Tuning a minibinder against a Microbacteriaceae transcription initiation protein

Our target is a transcription initiation protein from Microbacteriaceae, or possibly one domain of it: MTHYLISFPSEAMVLSEEDFAIVVDTSHDVVREMRDAGVLVFAGGIDEGTPPVRVGADNAVSTGTYPQTVGLTGGFTVIDVATREEAVQWAARVAAGCRCTQELRAFHPDDLSRP

We start from this 81-residue minibinder: SLLKFLASQFLKSMQKRFNRIVEKYEEKGASEEDLEKFIKEHKEFVKDFKKAQKKMGSPEELLDFIKKALALFEKYEKALD

The site centres on a target helix, where Phe20, Ala21 and Val24 form a nonpolar patch between acidic Glu17 and Glu18 at one end and His28 at the other. The binder covers this helix and the neighbouring loops and strands with its first and third helices. All structures and effects here are a model's predictions, plausible but untested by experiment.

Each design is built on the best one so far, which we call the baseline, and is compared with it. Only an improvement is carried forward.

Introducing L62M is predicted to leave binding essentially intact. In the binder's third helix, leucine and methionine both rest against target Val24, so either flexible or branched bulk seems acceptable here.

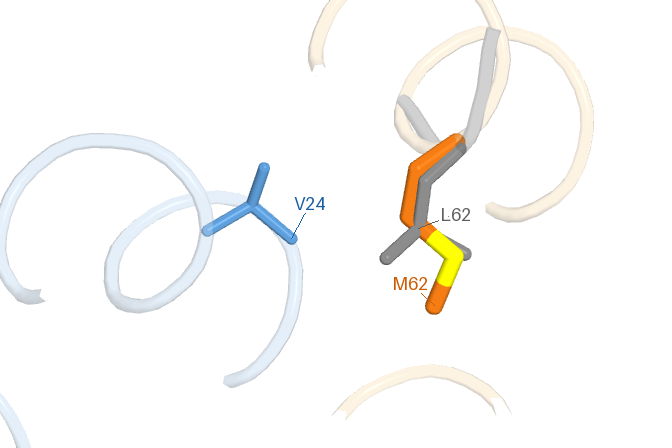
L62M beside target Val24, with the old side chain in gray, the new one in orange and the target in blue. Throughout, dashed lines are the polar contacts of just the one model drawn; a bond that most other predictions lack is treated as absent in the text.

The M14A form of the binder is predicted to grip the target more tightly, and it becomes the baseline. This first-helix position hydrogen-bonds to target Glu17 through its backbone, which alanine does too, while binder Leu6 loses touch with target Val24. Those contacts don't explain the gain, though a small, helix-favoring residue may simply fit more easily.

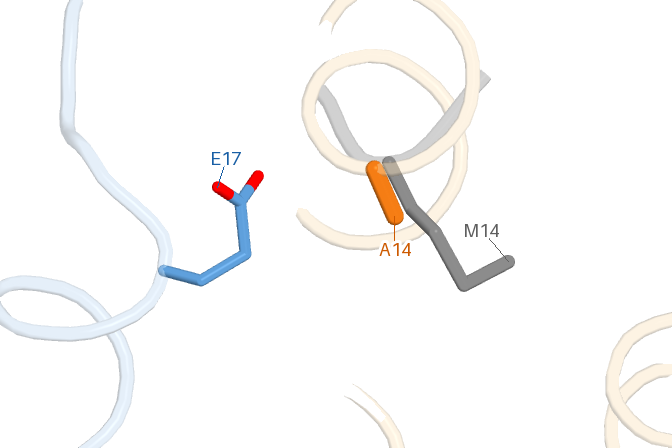
M14A beside target Glu17.

The computed effect of Q9R on binding is neutral. In the first helix, arginine keeps glutamine's hydrogen bond to the backbone of target Ser10 and its contact with Phe20. It trades packing against target Met13 for Ser10 and adds a salt bridge to Glu48, changes that may cancel out.

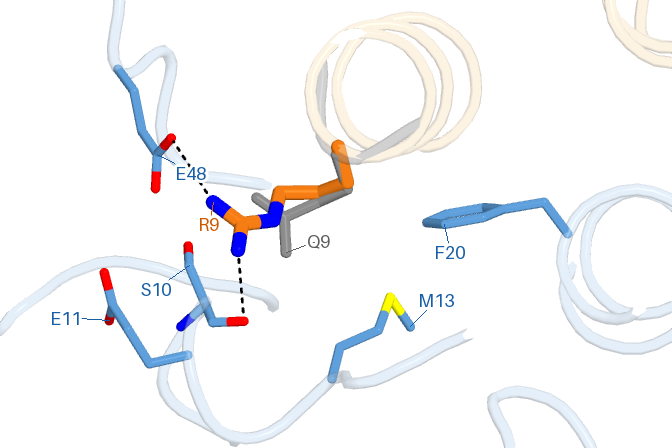
Q9R among target Ser10, Met13, Phe20 and Glu48.

Against the baseline, the S1T + Q9N variant loses on predicted affinity. Thr1, at the binder's tip, only grazes target Gly45. Binder Asn9 still bonds to the backbone of target Ser10 and meets Phe20, but no longer reaches Met13. The shorter side chain may be responsible, though neither mutation is tested alone.

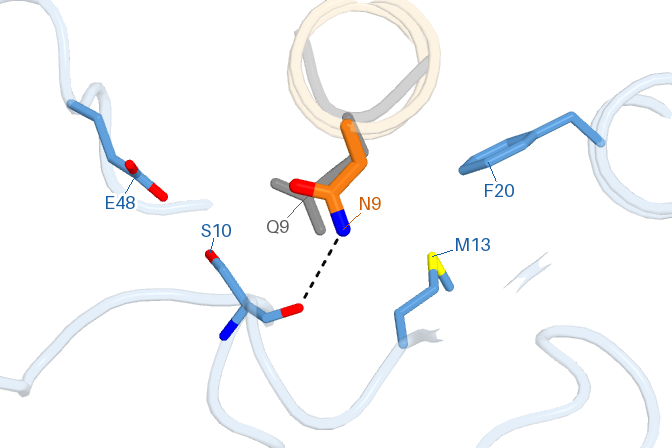
Q9N among target Ser10, Met13, Phe20 and Glu48.

For K37E + L63K, the model gives roughly unaltered binding. Binder position 37, in the second helix, has no lasting target contact in either form. In the third helix, Leu63 lies against target Ala21 and Val24, whereas lysine keeps Val24 and swaps Ala21 for a salt bridge to Asp25, apparently an even exchange.

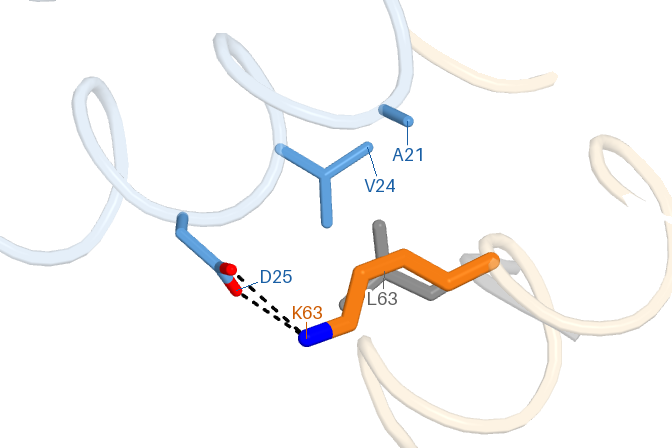
L63K beside target Ala21, Val24 and Asp25.

Introducing L62A + F73Y is expected to lower binding. Binder Ala62 still touches target Val24, with a much smaller side chain. Further along the third helix, Tyr73 gives up phenylalanine's contact with target Glu17, and binder Ala14 loses its backbone bond to that same glutamate. Either mutation could account for the loss.

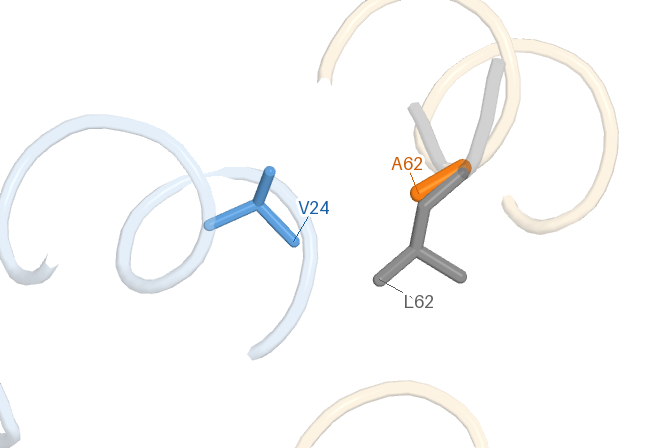
L62A beside target Val24.

In the model, the E41K form grips the target about as tightly as the baseline. Neither residue at this second-helix position engages the target, which probably explains why reversing the charge matters so little.

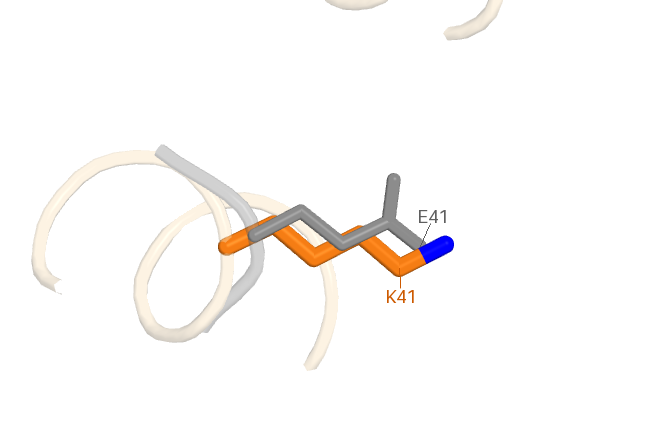
E41K, with no target residue near enough to show.

The predicted effect of S13I + K40R on binding is strongly negative. Binder position 40 stays out of contact, but Ser13, in the first helix, makes two hydrogen bonds in the baseline, one to the backbone of target Leu15 and one to Glu17. Isoleucine has no hydroxyl and merely leans on target Glu17 and Phe20. Binder Ala14, Arg17 and Phe73 each lose a contact too, which suggests a wider disturbance.

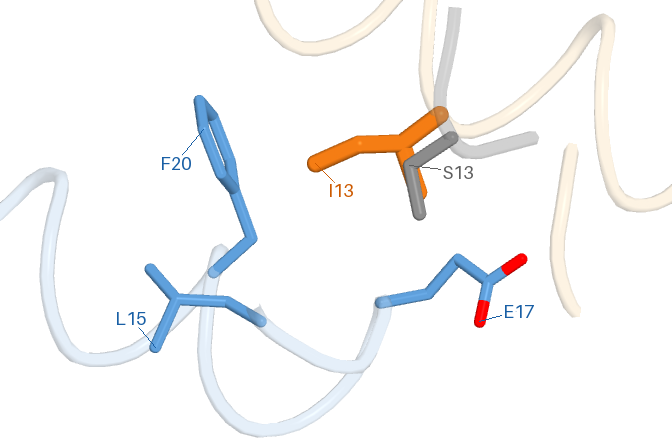
S13I among target Leu15, Glu17 and Phe20.

Against the baseline, the S13N variant loses heavily on computed affinity. Asparagine is polar, yet it makes neither of serine's hydrogen bonds and settles against target Phe20. Since this mutation comes alone, we can infer that polarity is not enough and that the size and reach of the side chain matter.

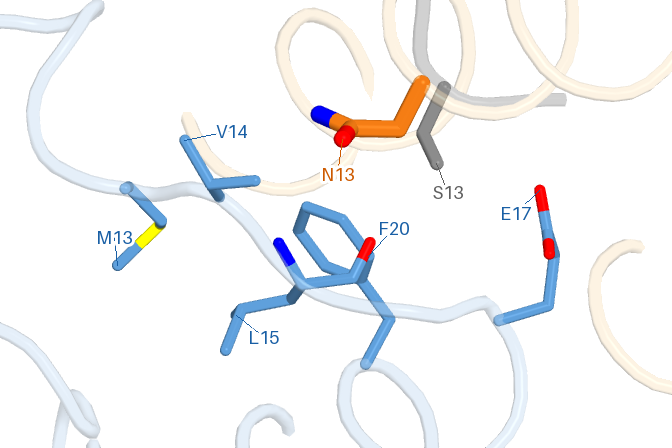
S13N among target Met13, Val14, Leu15, Glu17 and Phe20.

For R17E, the model reports impaired binding. The binder's Arg17, in the first helix, forms salt bridges with both target Glu17 and Glu18. Glutamate removes both and puts a negative charge beside target Glu17, so attraction presumably turns into repulsion.

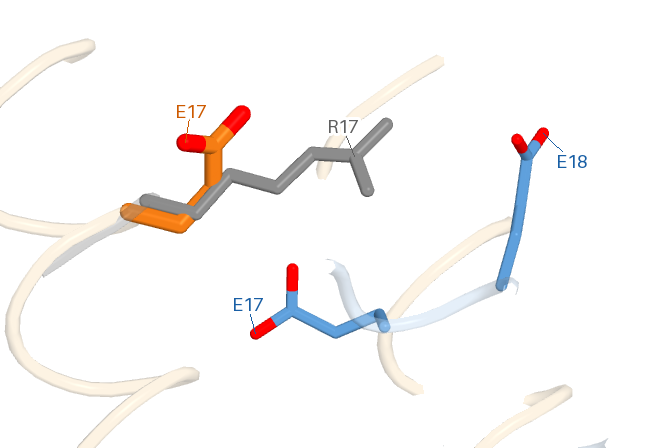
R17E facing target Glu17 and Glu18.

Introducing A14M + K47A is predicted to weaken binding. Binder position 47, in the second helix, has no steady partner on the target before or after. Restoring Met14 keeps the backbone bond to target Glu17, and binder Leu6 regains target Val24. The contacts again offer no explanation, but the result agrees with the earlier preference for alanine.

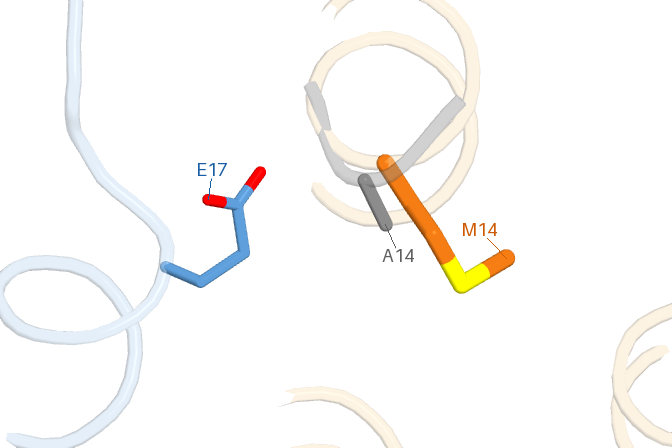
A14M beside target Glu17.

The R17K + L70H form is modelled as gripping the target far less tightly. Lysine keeps the positive charge but bridges only target Glu17, where arginine's broader head also reaches Glu18. In the third helix, Leu70 lies against both glutamates, while histidine just brushes Glu17. Binder Ser13 and Ala14 also lose their bonds to target Glu17, and we cannot divide the cost between the mutations.

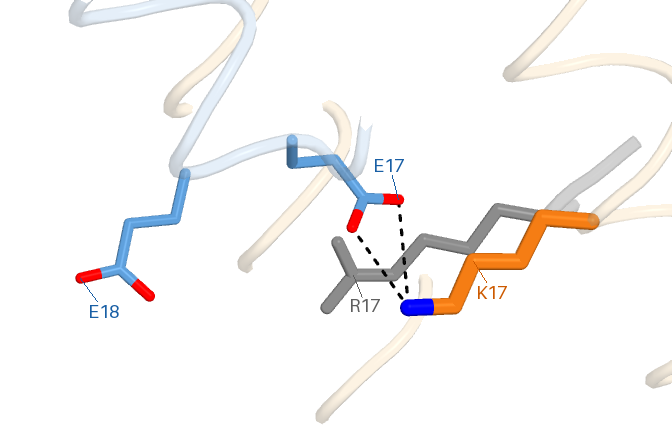
R17K facing target Glu17 and Glu18.

The effect of S13Y on predicted binding is sharply negative. Tyrosine does hydrogen-bond to target Glu17, and it presses against that residue and Phe20, but the bond to the Leu15 backbone is gone. Binder Phe10, Ala14 and Arg17 each lose a contact with the target's glutamate pair. The ring probably takes too much room to place its hydroxyl where serine does.

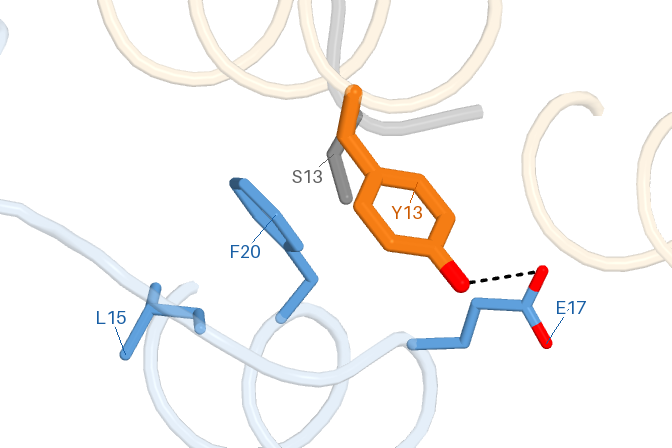
S13Y among target Leu15, Glu17 and Phe20.

Against the baseline, K12R + L63F loses by a wide margin on modelled affinity. In the first helix, Arg12 keeps lysine's salt bridge to target Glu48 and adds one to Glu11. Binder Phe63 keeps target Ala21 and Val24 and also reaches Asp25. Binder Arg17 does lose its bridge to target Glu18, but the contacts, mostly gains, don't readily explain so large a drop.

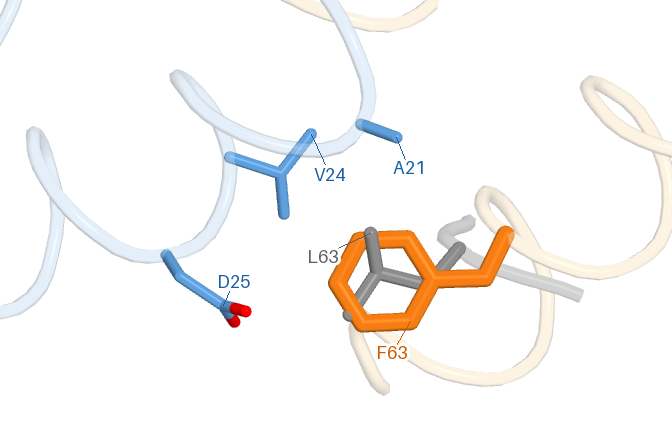
L63F beside target Ala21, Val24 and Asp25.

For S13D + E74Q, the model gives severely impaired binding. In the third helix, Gln74 removes a negative charge near target Glu18, which on general grounds should help. Binder Asp13, however, loses both of serine's hydrogen bonds and just rests on target Phe20. Given the other replacements of this serine, aspartate is the likelier cause.

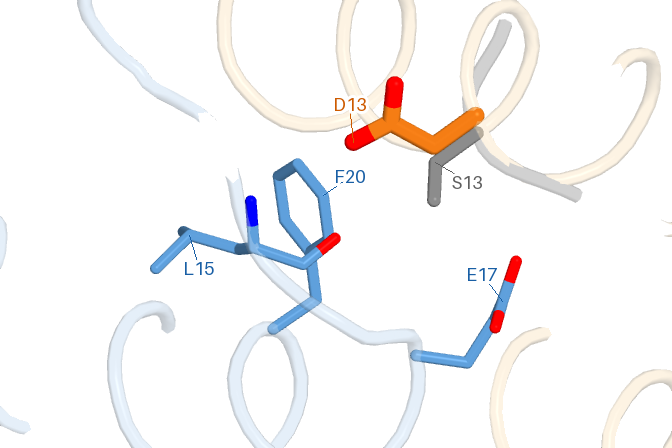
S13D among target Leu15, Glu17 and Phe20.

Introducing Q53F + P59Q is predicted to raise binding, and both mutations join the baseline. Binder position 53, in the second helix, makes no lasting target contact either way. In the third helix, Pro59 touches only target His28. Glutamine keeps that contact, adds Val24 and hydrogen-bonds to target Asp25 and Arg32, since its amide can both donate and accept. That plausibly explains the gain, although Phe53 could contribute indirectly.

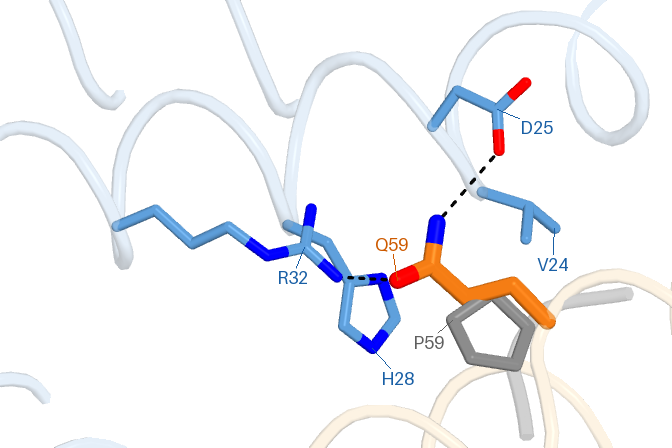
P59Q among target Val24, Asp25, His28 and Arg32.

The F10L + Q59K form is expected to grip less tightly than this new baseline. In the first helix, Leu10 keeps target Phe20 but loses phenylalanine's contact with Glu17. Binder Lys59 replaces glutamine's two hydrogen bonds with a salt bridge to target Asp25, and brings a positive charge close to Arg32. Lost packing, repulsion or both may be at work.

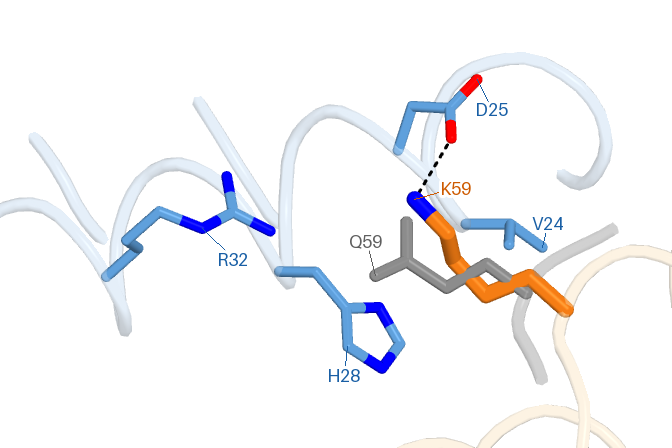
Q59K among target Val24, Asp25, His28 and Arg32.

The computed effect of Q9E + Q59M on binding is strongly negative. Binder Glu9 still hydrogen-bonds to target Ser10, though no longer to its backbone, and sits near the like charge of Glu48. Binder Met59 keeps target Val24 and His28 but loses the bonds to Asp25 and Arg32. Binder Ser13 and Ala14 also lose their bonds to target Glu17, so the damage may have several sources.

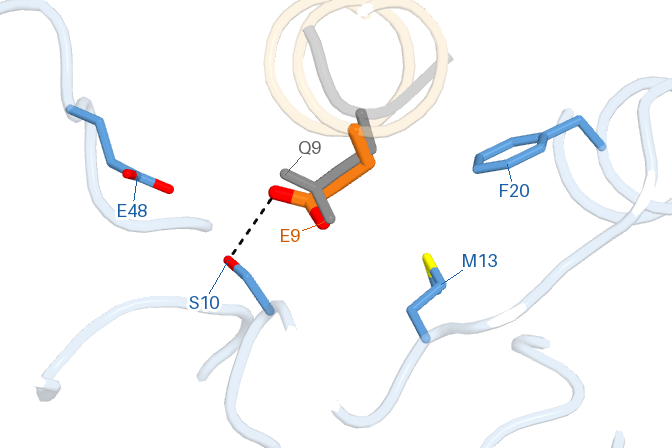
Q9E among target Ser10, Met13, Phe20 and Glu48.

The best design overall therefore carries M14A + Q53F + P59Q, and is predicted to bind far better than the start, with a confidently modelled interface: SLLKFLASQFLKSAQKRFNRIVEKYEEKGASEEDLEKFIKEHKEFVKDFKKAFKKMGSQEELLDFIKKALALFEKYEKALD

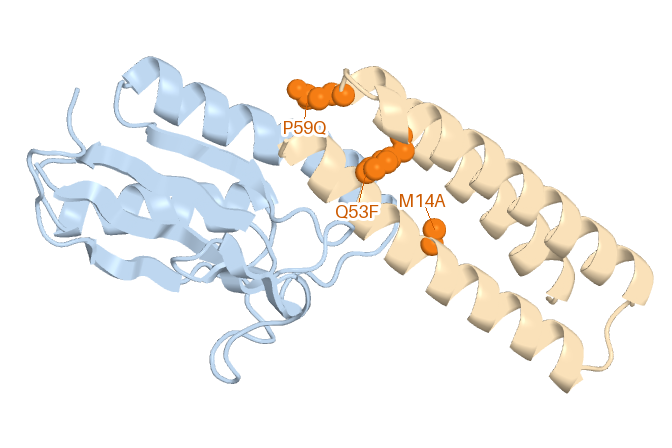
The final complex, with the target in pale blue, the binder in pale orange and the side chains changed by M14A + Q53F + P59Q as orange spheres.

So what does this target want? Most clearly, the predictions favor serine at binder position 13, small enough to bond to both the target's Leu15 backbone and Glu17. Beside it they favor alanine over methionine at 14, and arginine at 17 to span the target's two glutamates. Neutral glutamine appears to suit binder position 59, between target Asp25 and Arg32, although that evidence comes from paired mutations. At binder position 9, glutamine and arginine both reach the backbone of target Ser10 and fare alike.

Around these polar contacts, the favored design keeps a nonpolar face, with binder Phe10, Leu62, Leu63 and Ile66 over target Phe20, Ala21 and Val24, and binder Leu70 and Phe73 against target Glu17. Methionine at 62 and lysine at 63 seem tolerated. The predictions argue against replacing binder Ser13 or putting an acid at 17 and, less certainly, against an acid or a shorter side chain at 9, lysine or methionine at 59, and an aromatic ring at 63.